The target is a polynucleotidyl transferase, ribonuclease H-like superfamily protein from Striga hermonthica.

Target sequence: MILHTDGSSMGNLGPFGFGAVLRTHEGVWIEGISGNIGIADNTLAEVIAILEGLTLAVARGCTTLTCYSDSQEALRLINTATVPNHVMGGLIMNIRDKISSIANLRFSHIWREGNSVADRLARRGSKEEAFFTSWAFPPDDLLTPLAKDAAMFPYPRL

Starting binder: SYAEKFVEVFKNYTDLDLTFSIRKVGDDGYSVRVKYKDKSIILIMFPNYNSPDPDDVNVYIYGEKYEFNAKDDETIEKVIEKALEKLLA

Co-folded model of the target and the binder:
Amino acid sequence: MILHTDGSSMGNLGPFGFGAVLRTHEGVWIEGISGNIGIADNTLAEVIAILEGLTLAVARGCTTLTCYSDSQEALRLINTATVPNHVMGGLIMNIRDKISSIANLRFSHIWREGNSVADRLARRGSKEEAFFTSWAFPPDDLLTPLAKDAAMFPYPRL
Amino acid sequence: SYAEKFVEVFKNYTDLDLTFSIRKVGDDGYSVRVKYKDKSIILIMFPNYNSPDPDDVNVYIYGEKYEFNAKDDETIEKVIEKALEKLLA
């Protein structure tokens, strides 16, 4: 399975949201999640998105997972040994518990341009009042990005 | 849960028309949303894993750390005052 996660806001002073999408290796939608975080910062939003995404993957019985994030800071915090005194220590410790629950988990950095589905879910979460929404089917505005991923481009664009 | 206790004390602390929601985060953490009109804040709570007291709770608001004891309403009310200060600012 593959998991993409993102934390985002609609502007400098706007609220933050989280987004995550779980898909098969072929890019087929399993479940998406989104939610409003309120007034926050980029790193907190990204860490929440990772924890929520991993919680989803564990609930789905995932044993092999690649988790993509465009936040090098969030990935660094997850991998650093000195966590208990960090402001987000509880979040990081819970992420590590989820990591231990998945037999074959890899984290990979991805550029924002390759994280558009998760980014759209995060932006949706930032605009909506709901703290958490689950998407058993992709929202209509994600159908085109998902179709491009599922089709796999056979040739590079010239 | 300690999150439900927090919300109970919060509801009795003020007459403001507040909306609360509680969501579990990970195995033993909670996220508490407090909404007033078109404003909201989120408090993220986890047990204090470094405390000998099992009722000690760490609270994160905008990356700032606060603490309360689930059995001591006065400590809960101090955190509520900070939450209201941030919410109404």

All structures and binding effects here are inferred by computation rather than observed.

## Design 1

The binder takes R33->K, F46->I and Y62->F. Its strand residue R33 forms a salt bridge and backbone hydrogen bond with target E129, F46 rests against the target's helical G90, L91 and N94, and loop residue Y62 touches I39. Predicted binding is weaker than for the starting design, our baseline. The complex cannot be modelled reliably, so blame is hard to assign.

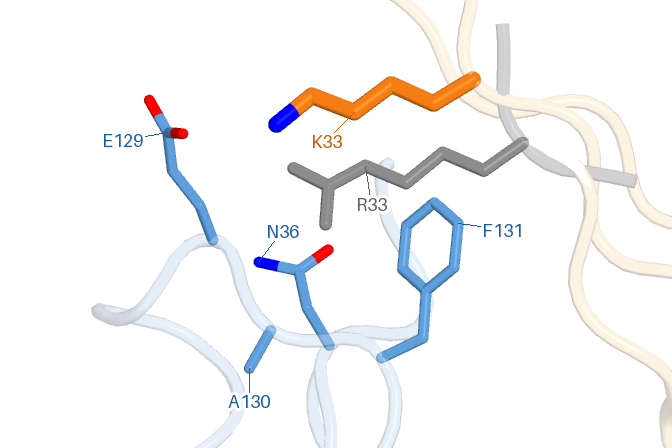
R33->K near target E129 and F131, with the old side chain gray, the new one orange and target residues blue. Dashes in these pictures mark polar contacts in a single prediction; the text counts only contacts that most of the models share.

## Design 2

The swaps are K35->I, I42->V and F46->M, all on binder strands. K35 pairs with target E129, I42 contacts I37 and F131, and F46 meets the helix. The binder is predicted to bind less readily. Its placement is uncertain, but isoleucine cannot form a salt bridge, and valine may leave a gap.

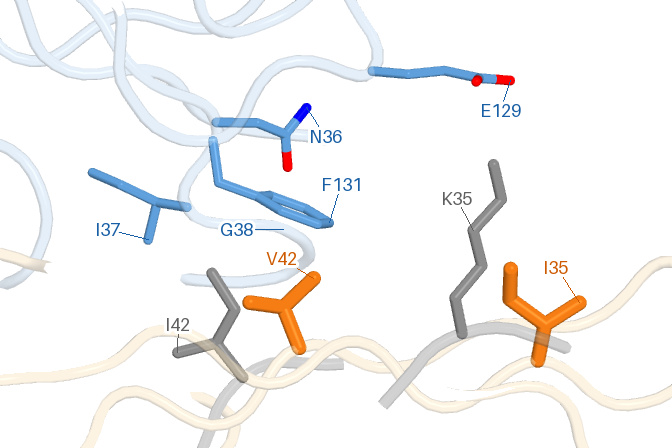
I42->V and K35->I near target I37, E129 and F131.

## Design 3

R23->H and K35->E change two basic strand residues. R23 bridges to target E52 and lies against F131 and F132, while K35 bridges to E129. This variant loses predicted affinity. No dependable structure emerges, though removing positive charge beside two glutamates is plausibly costly.

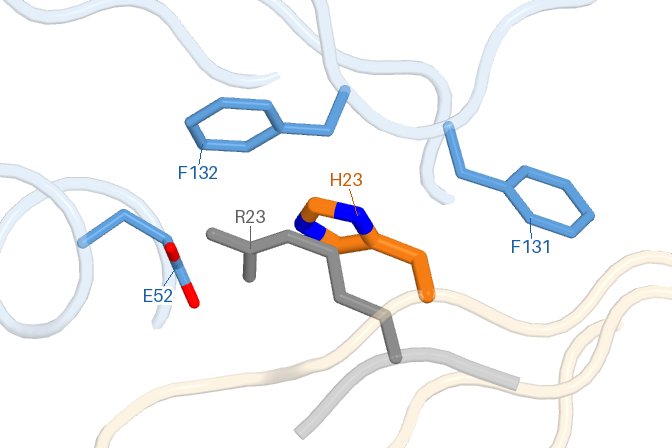
R23->H near target E52, F131 and F132.

## Design 4

F46->Y adds a hydroxyl to the ring against target L91, and G63->L enlarges a loop residue that grazes V87. Predicted binding falls below the baseline. With the arrangement unresolved, I can only suspect a poorly accommodated hydroxyl or a crowded loop.

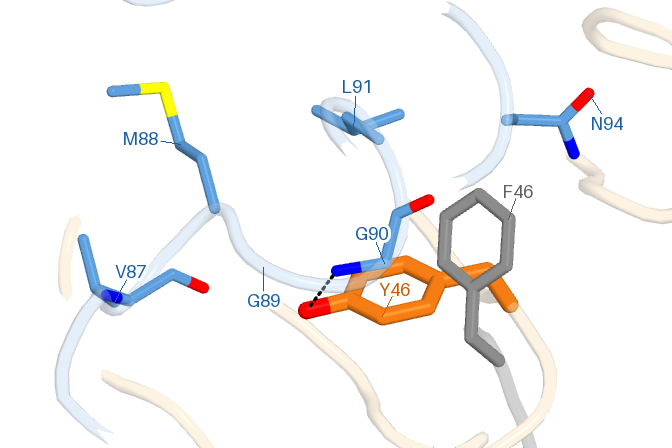
F46->Y near target V87, G90, L91 and N94.

## Design 5

F46->Y now accompanies S40->D, at a strand position just brushing target N36, G38 and I39. The binder is expected to bind less readily, and again settles into no clear position. Tyrosine is the common factor with design 4, but neither isolates it.

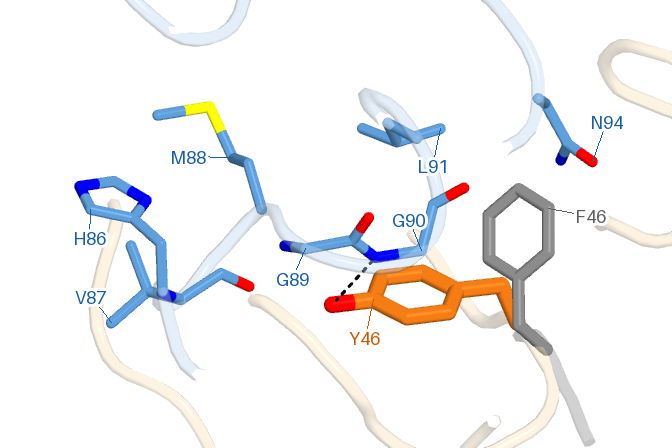
F46->Y beside target G90, L91 and N94.

## Design 6

R33->L and K35->R alter both strand residues that pair with target E129. The variant loses predicted affinity and yields no trustworthy complex. Arginine preserves the charge at 35, but leucine can make neither of R33's polar interactions, which may be the problem.

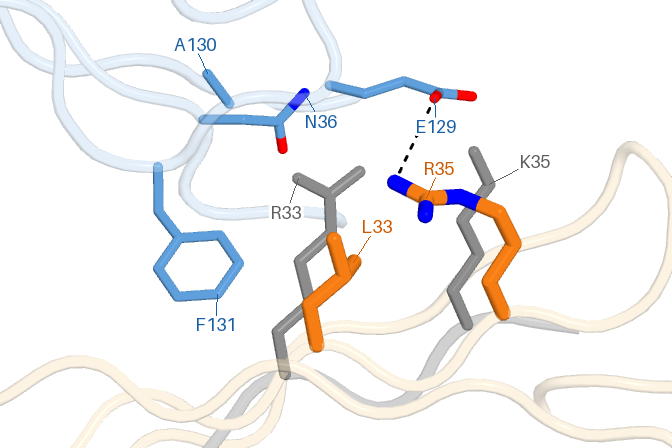
R33->L and K35->R near target E129 and F131.

## Design 7

Three strand positions change: R23->Y, V25->R and Y60->N. R23 contacts target E52, F131 and F132, V25 touches L51, and Y60 leans on V87 and hydrogen-bonds to its backbone. Predicted binding is far stronger, and this becomes the baseline.

Y23 hydrogen-bonds to E52 while staying against both phenylalanines. R25 takes over the E52 salt bridge and reaches the backbone of N36, and N60 still touches V87. The division of labour looks favorable, with a ring for the aromatic patch and a neighbouring charge for the glutamate, although the three swaps share the credit.

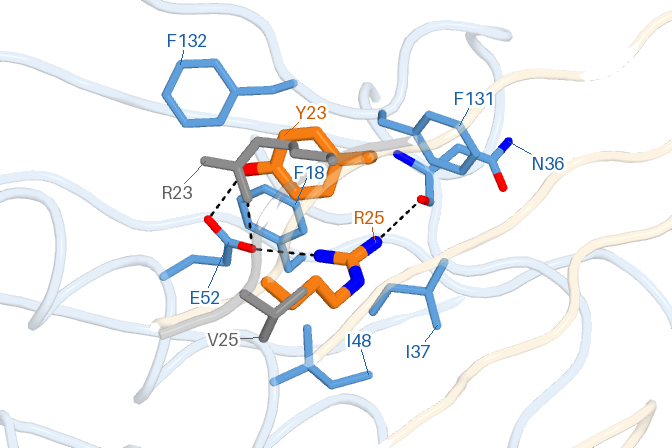
V25->R and R23->Y near target N36, E52, F131 and F132.

## Design 8

The swaps are D28->N and K65->E. Loop residue D28 hydrogen-bonds to target N94, and strand residue K65 touches N85 and H86, bonding to the N85 backbone. The binder is predicted to bind about as before, so the baseline stays. N28 retains the N94 bond. E65 keeps only H86, but new hydrogen bonds from binder N50 and N58 to that target loop may compensate.

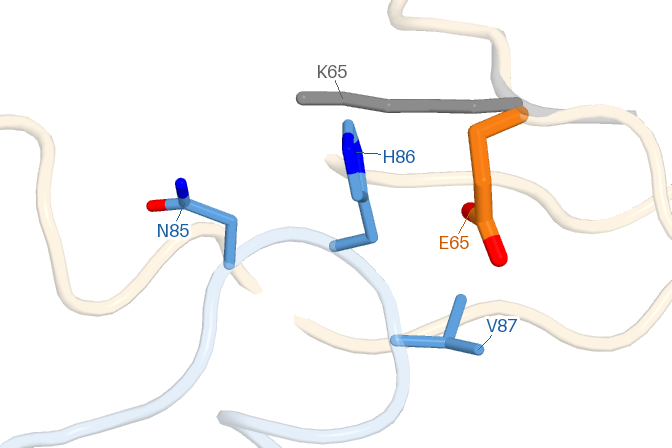
K65->E near target N85, H86 and V87.

## Design 9

R25->M and D28->L put hydrophobic side chains where R25 binds target E52 and N36 and D28 binds N94. The variant loses a great deal of predicted affinity. It cannot be placed with confidence, but neither replacement can reproduce those polar interactions, a likely explanation.

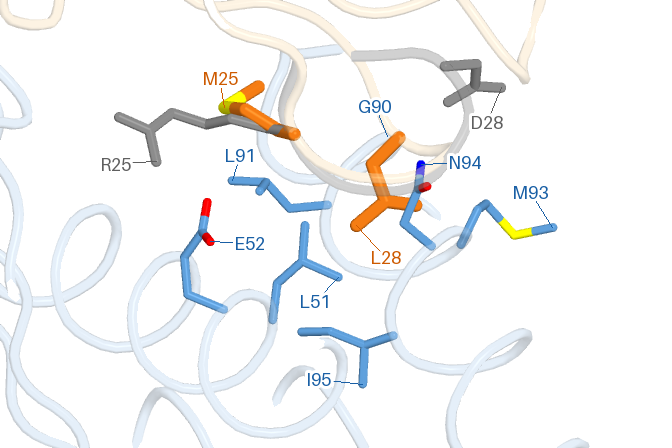
R25->M and D28->L laid onto the baseline's pose, near target E52 and N94.

## Design 10

Here we have F46->V, N48->Y and Y62->F. F46 covers target V87, G90 and L91, while in the binder's loops N48 hydrogen-bonds to N85 and Y62 touches I39. Predicted binding is far below the baseline. All three keep their neighbours, but Y48 loses the hydrogen bond, and the smaller valine probably fills its site less well.

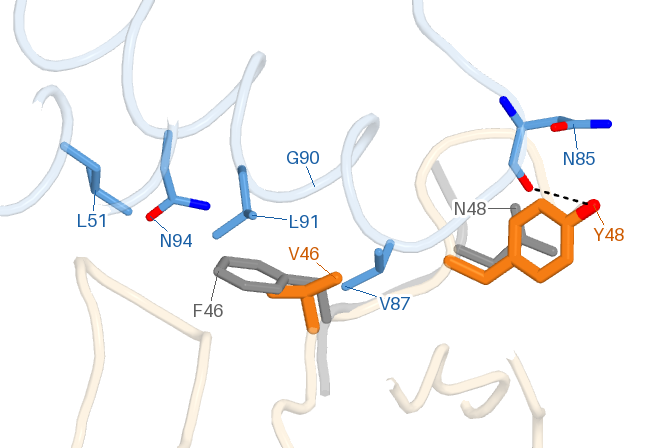
F46->V and N48->Y near target N85, V87, G90 and L91.

## Design 11

N58->D and Y62->E add two negative charges. Strand residue N58 touches target H86 and V87, and Y62 touches I39. The binder is predicted to bind more readily, and becomes the new baseline. D58 keeps H86, E62 keeps I39, and binder R25 picks up target I48. Aspartate might suit a partly protonated histidine, but the contacts do not really explain the gain.

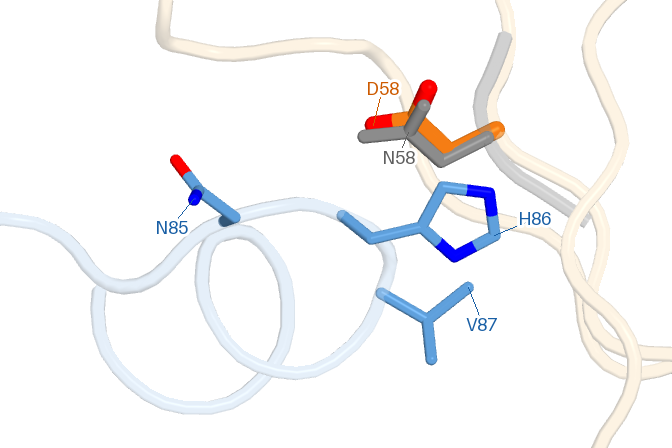
N58->D near target N85, H86 and V87.

## Design 12

K35->L replaces a salt-bridge partner of target E129, and D58->N restores asparagine beside H86. Predicted affinity drops sharply. L35 makes no consistent contact, while N58 keeps H86 and adds a bond to the N85 backbone. Binder Y66 also loses its backbone bond to H86. Since design 7 does well with N58, I suspect the missing salt bridge, though the reversal may contribute.

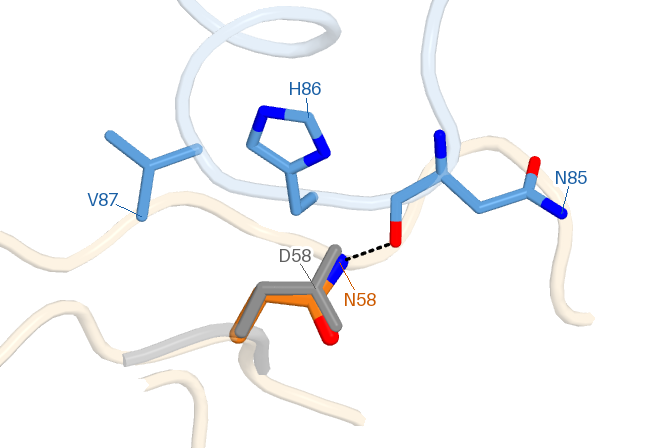
D58->N near target N85, H86 and V87.

## Design 13

The swaps are S31->Y, N50->I and N60->I. On the strands, S31 touches target F131 and N60 touches V87, while loop residue N50 skims V83, P84 and N85. Predicted binding is much weaker than the baseline. I50 meets P84, and I60 makes only glancing contacts. Y31 hydrogen-bonds to E52, while binder Y23 loses E52 and R25 loses N36, suggesting that the new ring disrupts their arrangement.

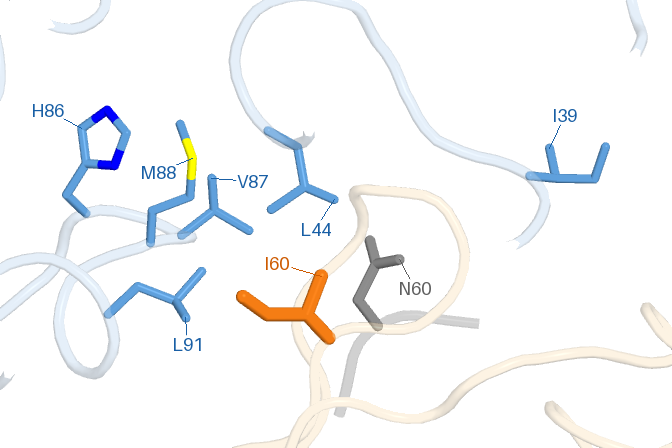
N60->I near target L44, V87, M88 and L91.

## Design 14

D28->A trims the loop residue bonded to target N94, and R33->H shortens the strand residue that touches F131 and bonds to E129's backbone. The binder is expected to bind far less readily. No reliable complex results, but alanine has no side-chain hydrogen bond to offer, and histidine probably lacks arginine's reach.

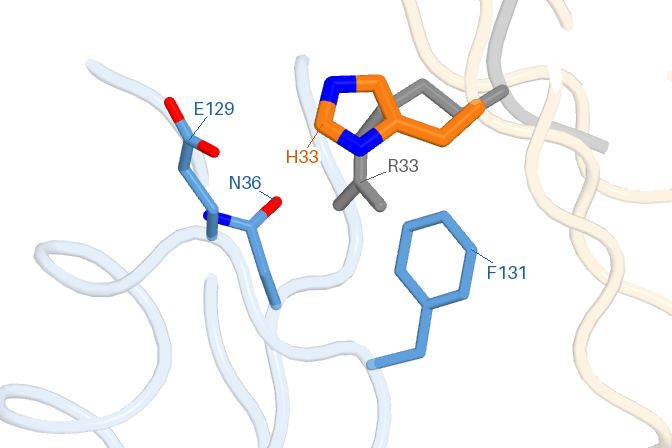
R33->H near target N36, E129 and F131.

## Design 15

S31->A removes a hydroxyl beside target F131, and D58->Q lengthens and neutralizes the residue against H86. The variant suffers a large predicted loss of affinity. Its binding geometry is uncertain, and the baseline's contacts do not explain why such modest changes cost so much.

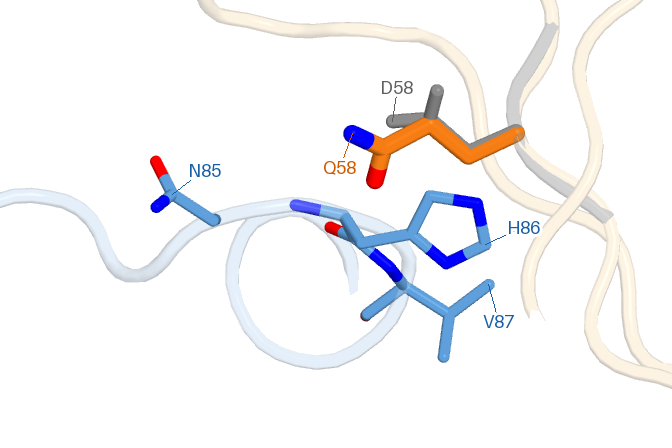
D58->Q laid onto the baseline's pose, near target N85, H86 and V87.

## Design 16

G26->H, S31->Y and V59->E come together. Loop residue G26 grazes target L51, T55 and N94, S31 touches F131, and strand residue V59 skims H86 and V87. Predicted binding is far weaker than the baseline. The binder shifts, H26 meets F132, and E59 finds no lasting partner. As in design 13, Y31 bonds to E52 while binder Y23 loses E52 and R25 loses N36, strengthening the suspicion that tyrosine intrudes here.

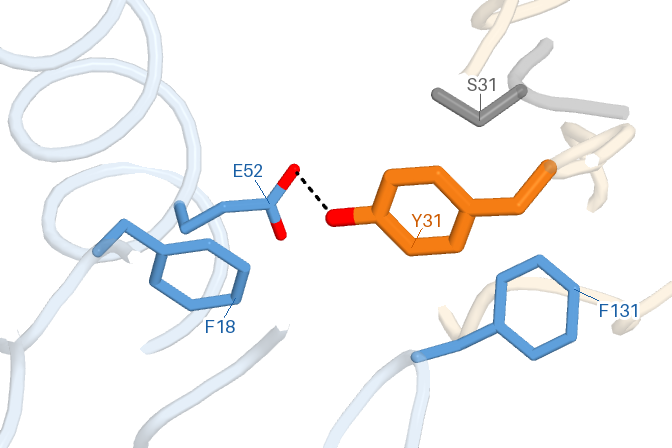
S31->Y near target F18, E52 and F131.

## What this target wants

The best binder is design 11, carrying R23->Y, V25->R, N58->D, Y60->N and Y62->E, with far stronger predicted binding than the start.

Final binder: SYAEKFVEVFKNYTDLDLTFSIYKRGDDGYSVRVKYKDKSIILIMFPNYNSPDPDDVDVNIEGEKYEFNAKDDETIEKVIEKALEKLLA

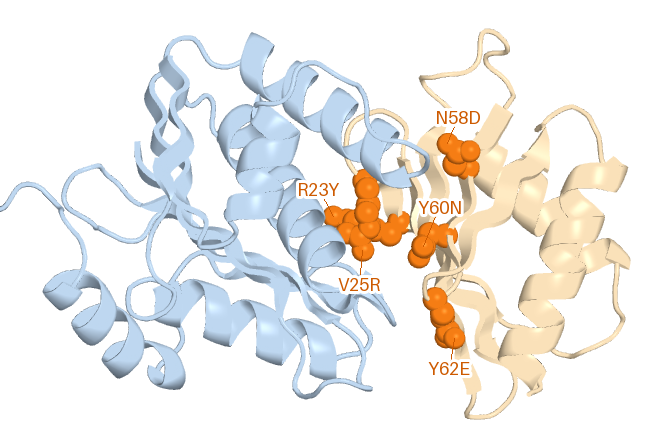
The final complex, with the target pale blue, the binder pale orange and changed side chains as orange spheres.

Because swaps always come in groups, preferences at single positions remain inferences. The predictions favor binder Y23 and R25 together around target E52, with the tyrosine ring against F131 and F132. Nearby, they favor a small serine at binder 31, isoleucine at 42, and long, basic R33 and K35 facing target E129.

Against the target's G90 and L91, they favor phenylalanine at binder 46, where every replacement occurs in a design predicted to be weaker. Binder 28 appears to need a hydrogen-bonding partner for target N94, either aspartate or asparagine. The favored combination along target H86, V87 and I39 is polar: binder D58, N60 and E62.

The predictions argue against trading polar partners for hydrophobic side chains, removing the positive charges facing target E52 and E129, or crowding binder position 31 with tyrosine.